Shaping a nanobody against a glyoxalase-like domain protein

The starting design is a 115-residue nanobody that sits against a helix and nearby loops of its target, a glyoxalase-like domain protein from Alphaproteobacteria.

Target sequence: MLKGAVLYAKSLENLTQFYLQIGGQITDERKGEFSAITNRGSELIILQAPSEIASQIVINDPPAIRSATPLKLILETSSIEDTLHEILKFGGRPVPGAKLWKFRQYLVQDIVDPEGNVVQLWQSE

Starting nanobody: QVQLVESGGALVQPGGSLRLSCAASGFTSPIEVLRWYRQAPGKEREWVAGMYAESGITSYEDSVKGRFTISRDDARNTVYLQMNSLKPEDTAVYYCNVISDRNYWGQGTQVTVSS

Predicted starting complex, target first:
Amino acid sequence: MLKGAVLYAKSLENLTQFYLQIGGQITDERKGEFSAITNRGSELIILQAPSEIASQIVINDPPAIRSATPLKLILETSSIEDTLHEILKFGGRPVPGAKLWKFRQYLVQDIVDPEGNVVQLWQSE
Amino acid sequence: QVQLVESGGALVQPGGSLRLSCAASGFTSPIEVLRWYRQAPGKEREWVAGMYAESGITSYEDSVKGRFTISRDDARNTVYLQMNSLKPEDTAVYYCNVISDRNYWGQGTQVTVSS
């Protein structure tokens, strides 16, 4: 079974704050290096890109959506609507044109994090 | 050429009401997010209210919930901020913000709440 996922960040602080605001909890961290975030067992490790690499990464405003990446993180939420309210005030957004859809026993909504990564919110029905 | 023009800012007494308008023009890409920000003298610009254009879902900063309402007139491509029960703490320059292909800002409109 998957232990978790690793996400490389241009800005560790910005990505960490985003995932905390949508229901994540820090379980471990080292300033300037990483944040370990959990939601109900699985772990997301956000790693700070080295300064030389980070300085060359350009994040547009709004971030360009990385829709071609053949992988999406899944975050469980008790309410997609409440989560959308939270990301609105922090500048996050649903993927344009993406509709709510059902997969198995979940409602699913694609959203974009502050660096353009596509993430799925899953709400149990 | 994209333009955002705010209007409706005024001097008003505490407890009064005011409606701000933001006329949006020149957009060739879909509008995704509509927001209002404000900036009081010597303070950082802060988010006040927002709306997703497609779903119409809205959200508000805690200090304005129940007093302020963001809305949109699609036919006139105009965003509104209805401000009720105004307090001296609401005194600020109010900015319209639109996310589309880029992040666009208006020039602001002054709201002053004073006895």

Numbering runs sequentially along each chain, without an antibody scheme. In the binder's CDR2 loop, Y52 lies among target L84, L88, R93 and P94, while I57, T58 and S59 meet target H85 on the helix. Binder E32 forms a salt bridge with target R93, framework W47 rests on target K89, and CDR3 reaches target D61 and P62.

All structures and outcomes here are computed, and none has been confirmed by experiment. Each mutant is compared with the baseline, the best design so far, and substitutions always belong to the binder.

Problem: Is Y52F/R102Y an upgrade over the starting design for binding?

Solution: Yes, it is a predicted upgrade and becomes the baseline. Without its hydroxyl, residue 52 loses a hydrogen bond to the target's L84 backbone, but keeps its neighbours and adds target I87. Residue 102 only grazes the target in either form. Phenylalanine plausibly suits this largely nonpolar patch, though neither substitution is tested alone.

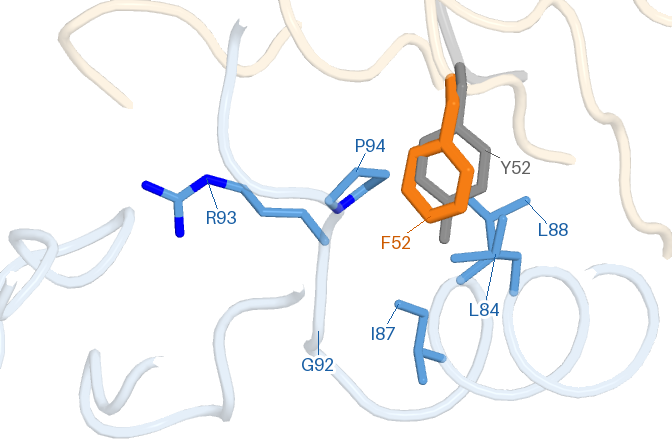
Y52F among target L84, I87, L88, R93 and P94, with the old side chain gray, the new one orange and target residues blue. Here and below, any dashes link polar atoms that lie close in one sampled model; the text counts only contacts that most of the models share.

Problem: Is binding worse or better with S55I?

Solution: Better, by prediction, and I55 is kept. Serine has no steady contact, whereas isoleucine lies against target P94, probably burying more nonpolar surface. Binder I57 also reaches target E81.

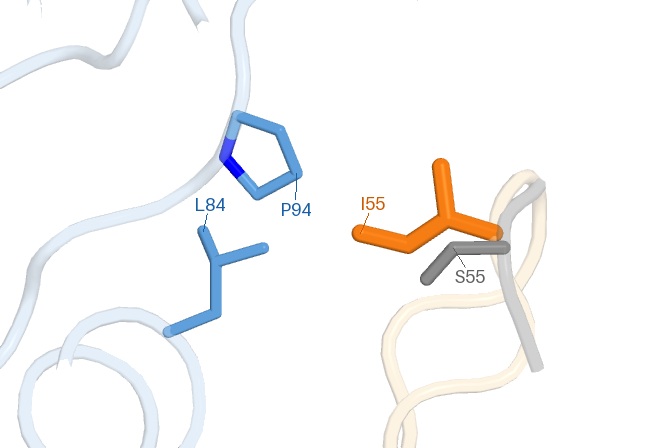
S55I with target L84 and P94.

Problem: How does V33D alter recognition of the target?

Solution: Modelled recognition worsens, so V33 stays. Valine leans on target R93, but aspartate hardly reaches it despite their opposite charges. Binder F52 also loses target L84.

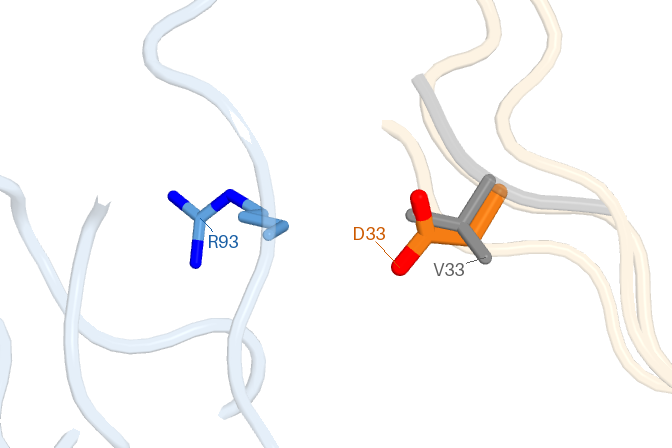
V33D with target R93.

Problem: Is F52W worth synthesizing for tighter binding?

Solution: No, it is expected to bind far worse and is dropped. Phenylalanine fits between the target's helix and loop, while the mutant has no reliable placement. The larger ring may not fit.

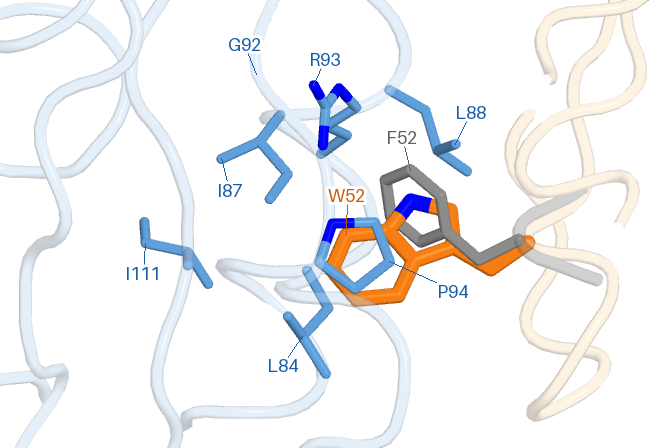
F52W with target L84, I87, L88, R93 and P94.

Problem: Is G50Y/I57L an upgrade over the baseline?

Solution: No, it is a large predicted downgrade. In the baseline, G50 brushes target L88 and I57 lies along the helix; the mutant cannot be placed confidently. Tyrosine may crowd the interface, but leucine could share the blame.

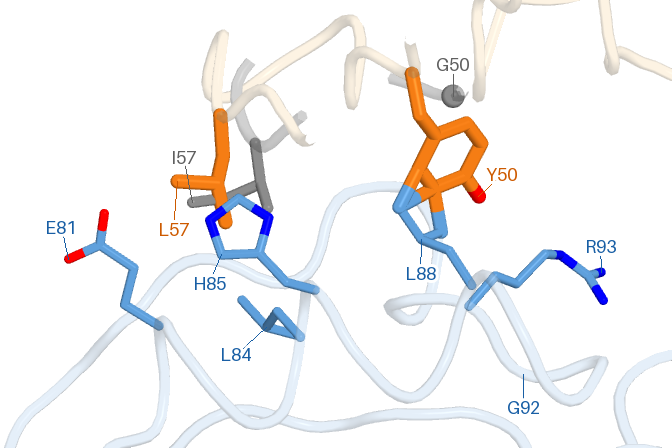
G50Y/I57L with target E81, L84, H85 and L88.

Problem: Is binding worse or better with S59P?

Solution: Worse, as computed, so S59 remains. Proline still touches target H85 and L88 but cannot donate serine's hydrogen bond to the H85 backbone. Binder F52 and I57 also lose packing, suggesting a local distortion.

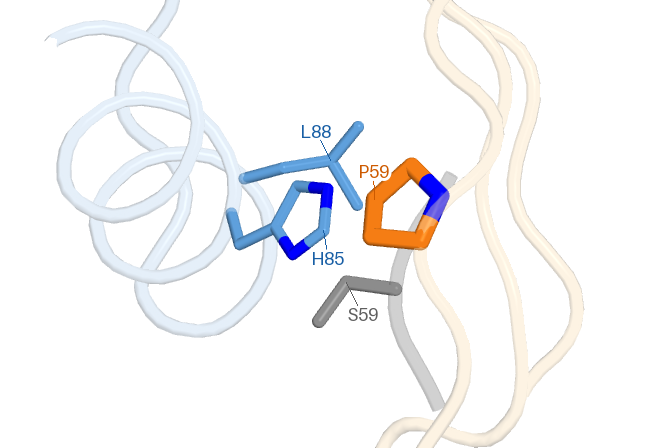
S59P with target H85 and L88.

Problem: How does I57V alter recognition?

Solution: Predicted recognition is about unchanged, and the baseline stands. The shorter valine keeps target L84 and H85 and gives up E81, so that contact appears dispensable.

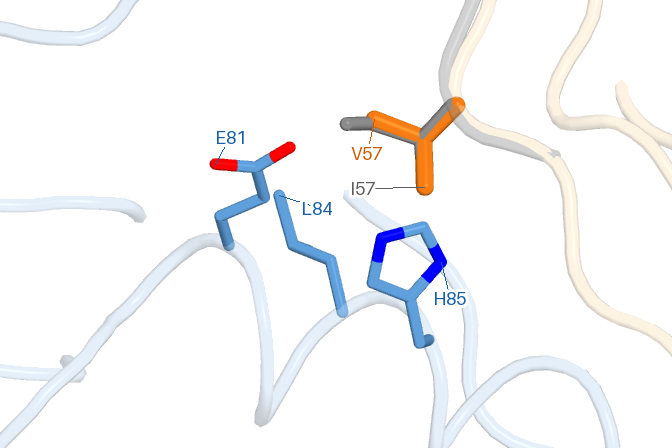
I57V with target E81, L84 and H85.

Problem: Is T58Y worth making for tighter binding?

Solution: Likely yes: predicted binding improves, and Y58 joins the baseline. Both residues bond to target H85 through their own backbone, so the ring's role is unclear. Elsewhere, binder R35 gains a hydrogen bond to the target's L88 backbone, while binder W47 loses target L88 and S59 loses its bond to the target's H85 backbone.

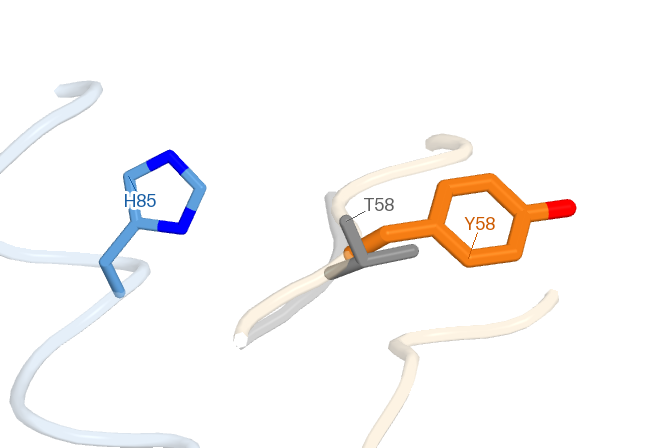
T58Y with target H85.

Problem: Is E32D/F52Y an upgrade for binding?

Solution: No, it is a modelled downgrade and is set aside. The shorter D32 loses the salt bridge to target R93. Y52 keeps the ring's packing and adds hydrogen bonds to the backbone of target L88 and G92, but binder V33, Y58 and S59 lose contacts. New hydrogen bonds do not guarantee a net gain.

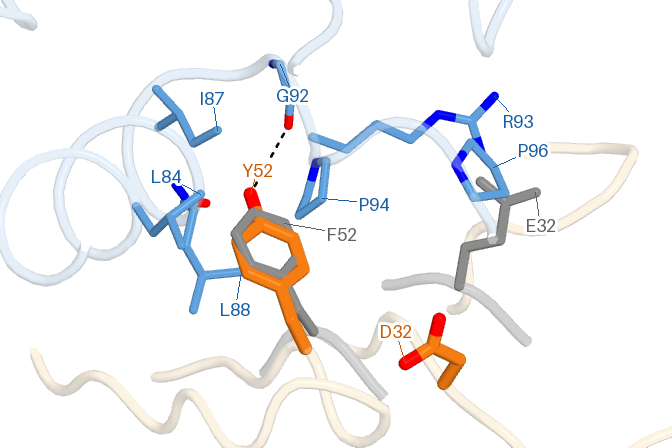
E32D/F52Y with target L88, G92, R93 and P96.

Problem: Is binding worse or better with E54Q?

Solution: Worse, by prediction, so E54 stays. Glutamate forms a salt bridge with target K99 and a hydrogen bond to the target's G97 backbone. Glutamine, similar in size but neutral, only skims G97, which suggests the charge matters.

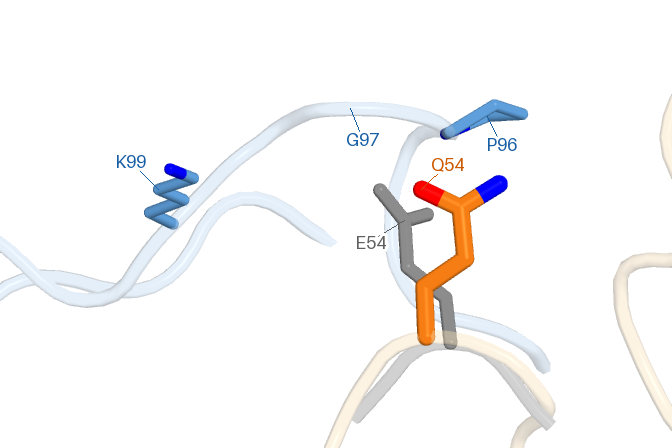
E54Q with target P96, G97 and K99.

Problem: How does V33Q/G50V alter recognition?

Solution: Computed recognition worsens greatly, and neither is kept. The binder sits differently: residue 33 leaves target R93 to hydrogen-bond with target D61, and V50 presses on target L88, which glycine only brushes. Added bulk at either position may force the move.

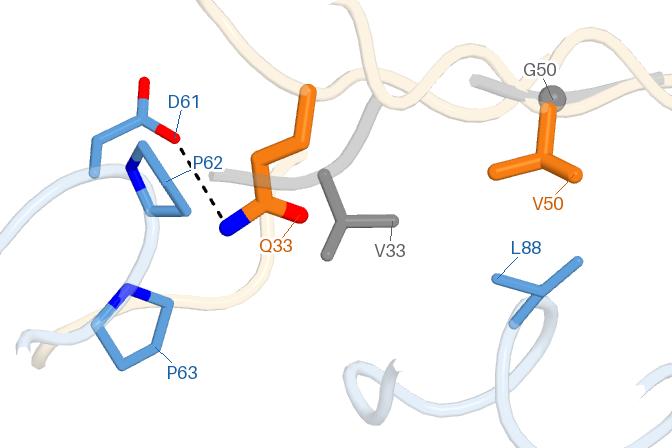
V33Q/G50V with target D61, P62 and L88, the old binder overlaid on the new pose.

Problem: Is S29F worth synthesizing for tighter binding?

Solution: Likely yes: it is predicted to bind better and becomes the baseline. Neither residue touches the target steadily, so the effect is presumably indirect. Binder R35 gains hydrogen bonds to the backbone of target I87 and G92, and W47 regains target L88. The salt bridges to target R93 and K99 disappear, as does binder V33's packing.

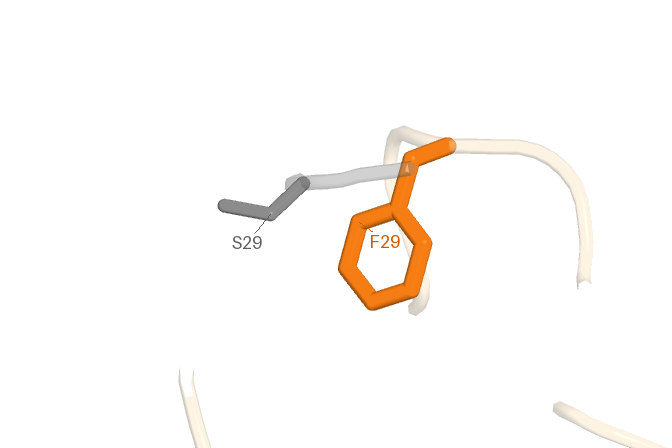
S29F, the old binder overlaid on the new pose, with no target residue near enough to draw.

Problem: Is R35G/I99L an upgrade over the baseline?

Solution: No, it is a steep predicted downgrade, with no dependable bound arrangement. Glycine removes the side chain that bonds to the target backbone at I87, L88 and G92, while leucine reshapes one resting on target P62 and R93. Either could be responsible.

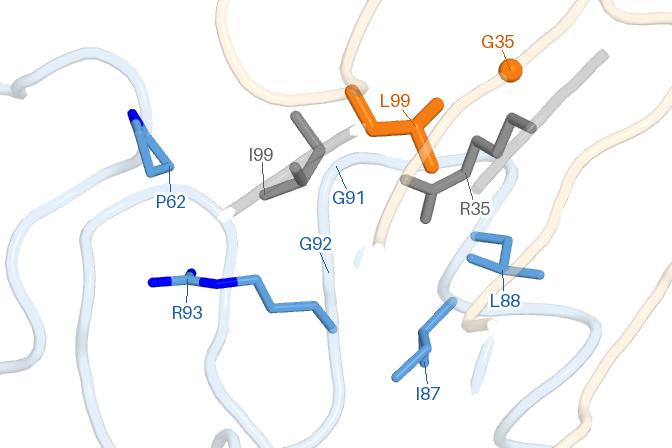
R35G/I99L with target P62, I87, L88, G92 and R93.

Problem: Is binding worse or better with E54D/S59N?

Solution: Far worse, as modelled, and the placement becomes uncertain. In the baseline, E54 hydrogen-bonds to the target's G97 backbone and S59 to target H85. Aspartate may fall short or asparagine may crowd the helix; both are discarded.

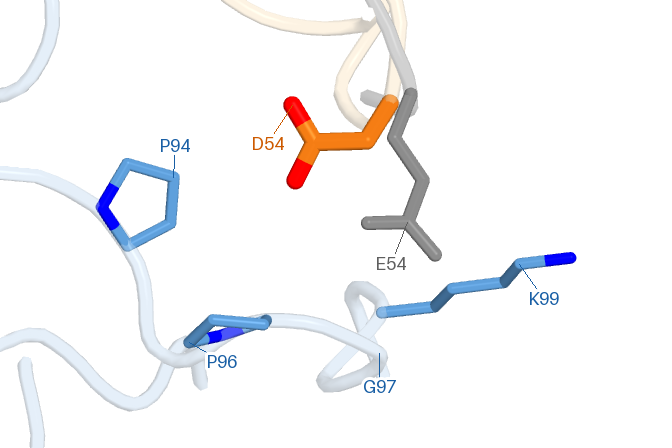
E54D with target P94, P96, G97 and K99, the mutant overlaid on the earlier pose.

Problem: How does D101L alter recognition?

Solution: Predicted recognition worsens sharply, so D101 remains. Both side chains merely graze target P62, and the mixed gains and losses elsewhere do not explain so large a drop.

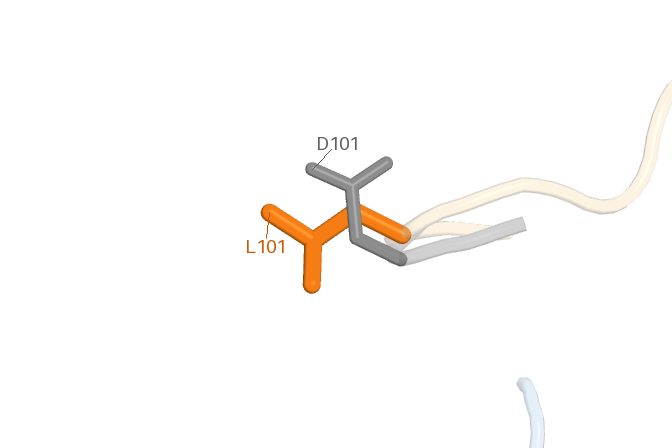
D101L, with no target residue near enough to draw.

Problem: Is I55S worth making for tighter binding?

Solution: No, it is expected to bind worse, so I55 stays. Isoleucine now covers target L84 and P94, which serine scarcely reaches. This reversal supports the case for nonpolar packing here.

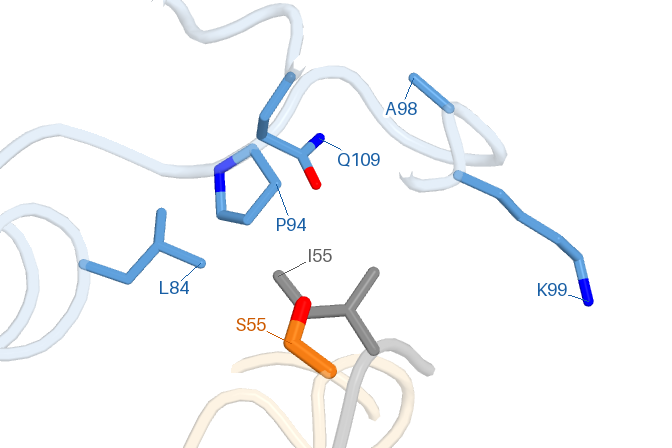
I55S with target L84, P94 and K99.

Problem: Is F52G an upgrade for binding?

Solution: No, it is a severe computed downgrade, without a trustworthy placement. Removing the ring probably leaves a cavity among target L84, I87, L88, R93 and P94.

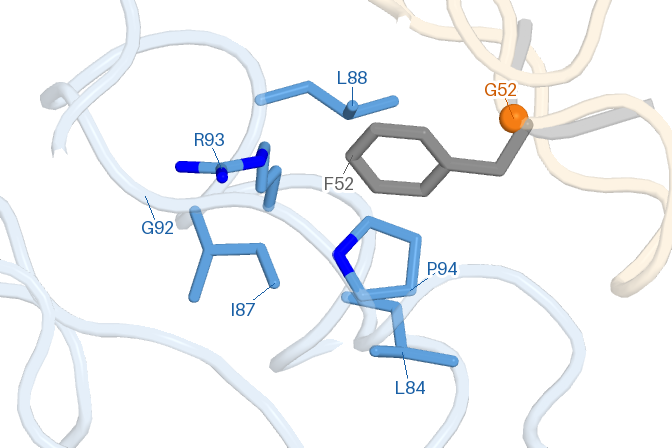
F52G with target L84, I87, L88, R93 and P94.

Problem: Is binding worse or better with D101Y?

Solution: Much worse, by prediction, and the baseline holds. Tyrosine, like aspartate, hardly meets target P62, and a new salt bridge from binder E61 to target K89 does not compensate. Since leucine also fares badly, aspartate may support the shape of CDR3.

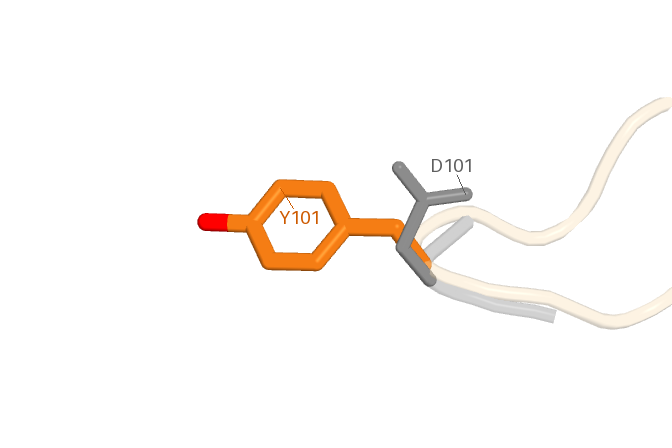
D101Y, with no target residue near enough to draw.

Problem: How does I55N alter recognition?

Solution: Modelled recognition worsens greatly, and I55 is retained. Asparagine loses target L84 and only brushes P94, while binder R35 and F52 lose contacts too. Like serine, it seems poorly matched to this nonpolar patch.

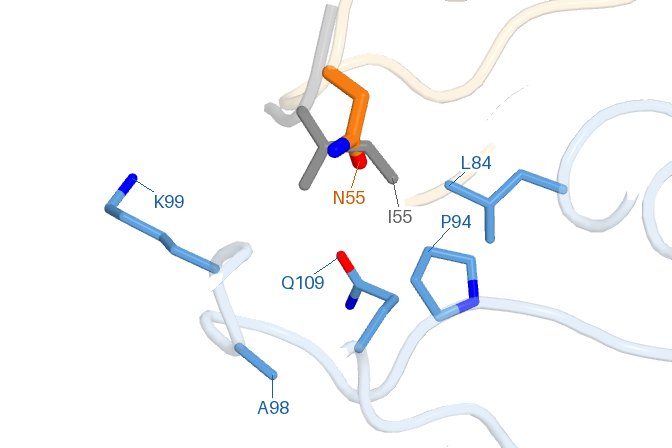
I55N with target L84, P94 and K99.

The best design overall carries S29F/Y52F/S55I/T58Y/R102Y. It is predicted to bind far better than the start, through a confidently modelled interface.

Final nanobody: QVQLVESGGALVQPGGSLRLSCAASGFTFPIEVLRWYRQAPGKEREWVAGMFAEIGIYSYEDSVKGRFTISRDDARNTVYLQMNSLKPEDTAVYYCNVISDYNYWGQGTQVTVSS

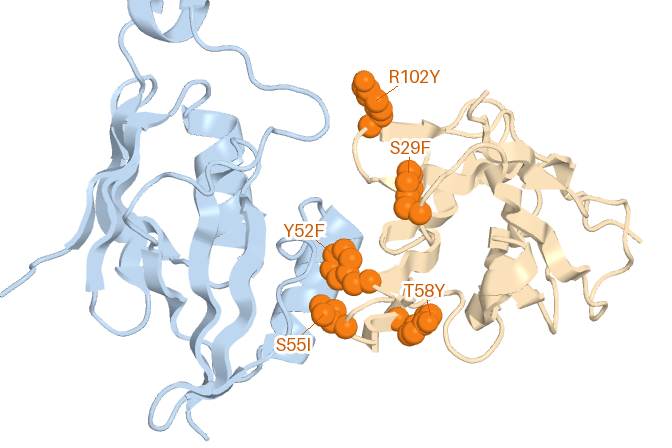
The final complex, with the target pale blue, the binder pale orange and side chains that differ from the start as orange spheres.

The predictions favor a nonpolar core against target L84, I87, L88 and P94, supplied by binder F52 and I55, with isoleucine or valine at 57 and W47 alongside. Around it they favor polar partners: binder R35 for the target backbone at the helix's end, E54 for target G97 and S59 for target H85. Binder I99 and N103 hold the target's D61 and P62 loop, although R35 and I99 are tested only together, and W47 and N103 not at all. F29 and Y58 appear to help indirectly.

On the binder, the predictions argue against tryptophan or glycine at 52, small polar residues at 55, aspartate at 33, glutamine at 54, proline at 59 and, on paired evidence only, bulk at 50. They also favor keeping D101, even though it has almost no contact with the target.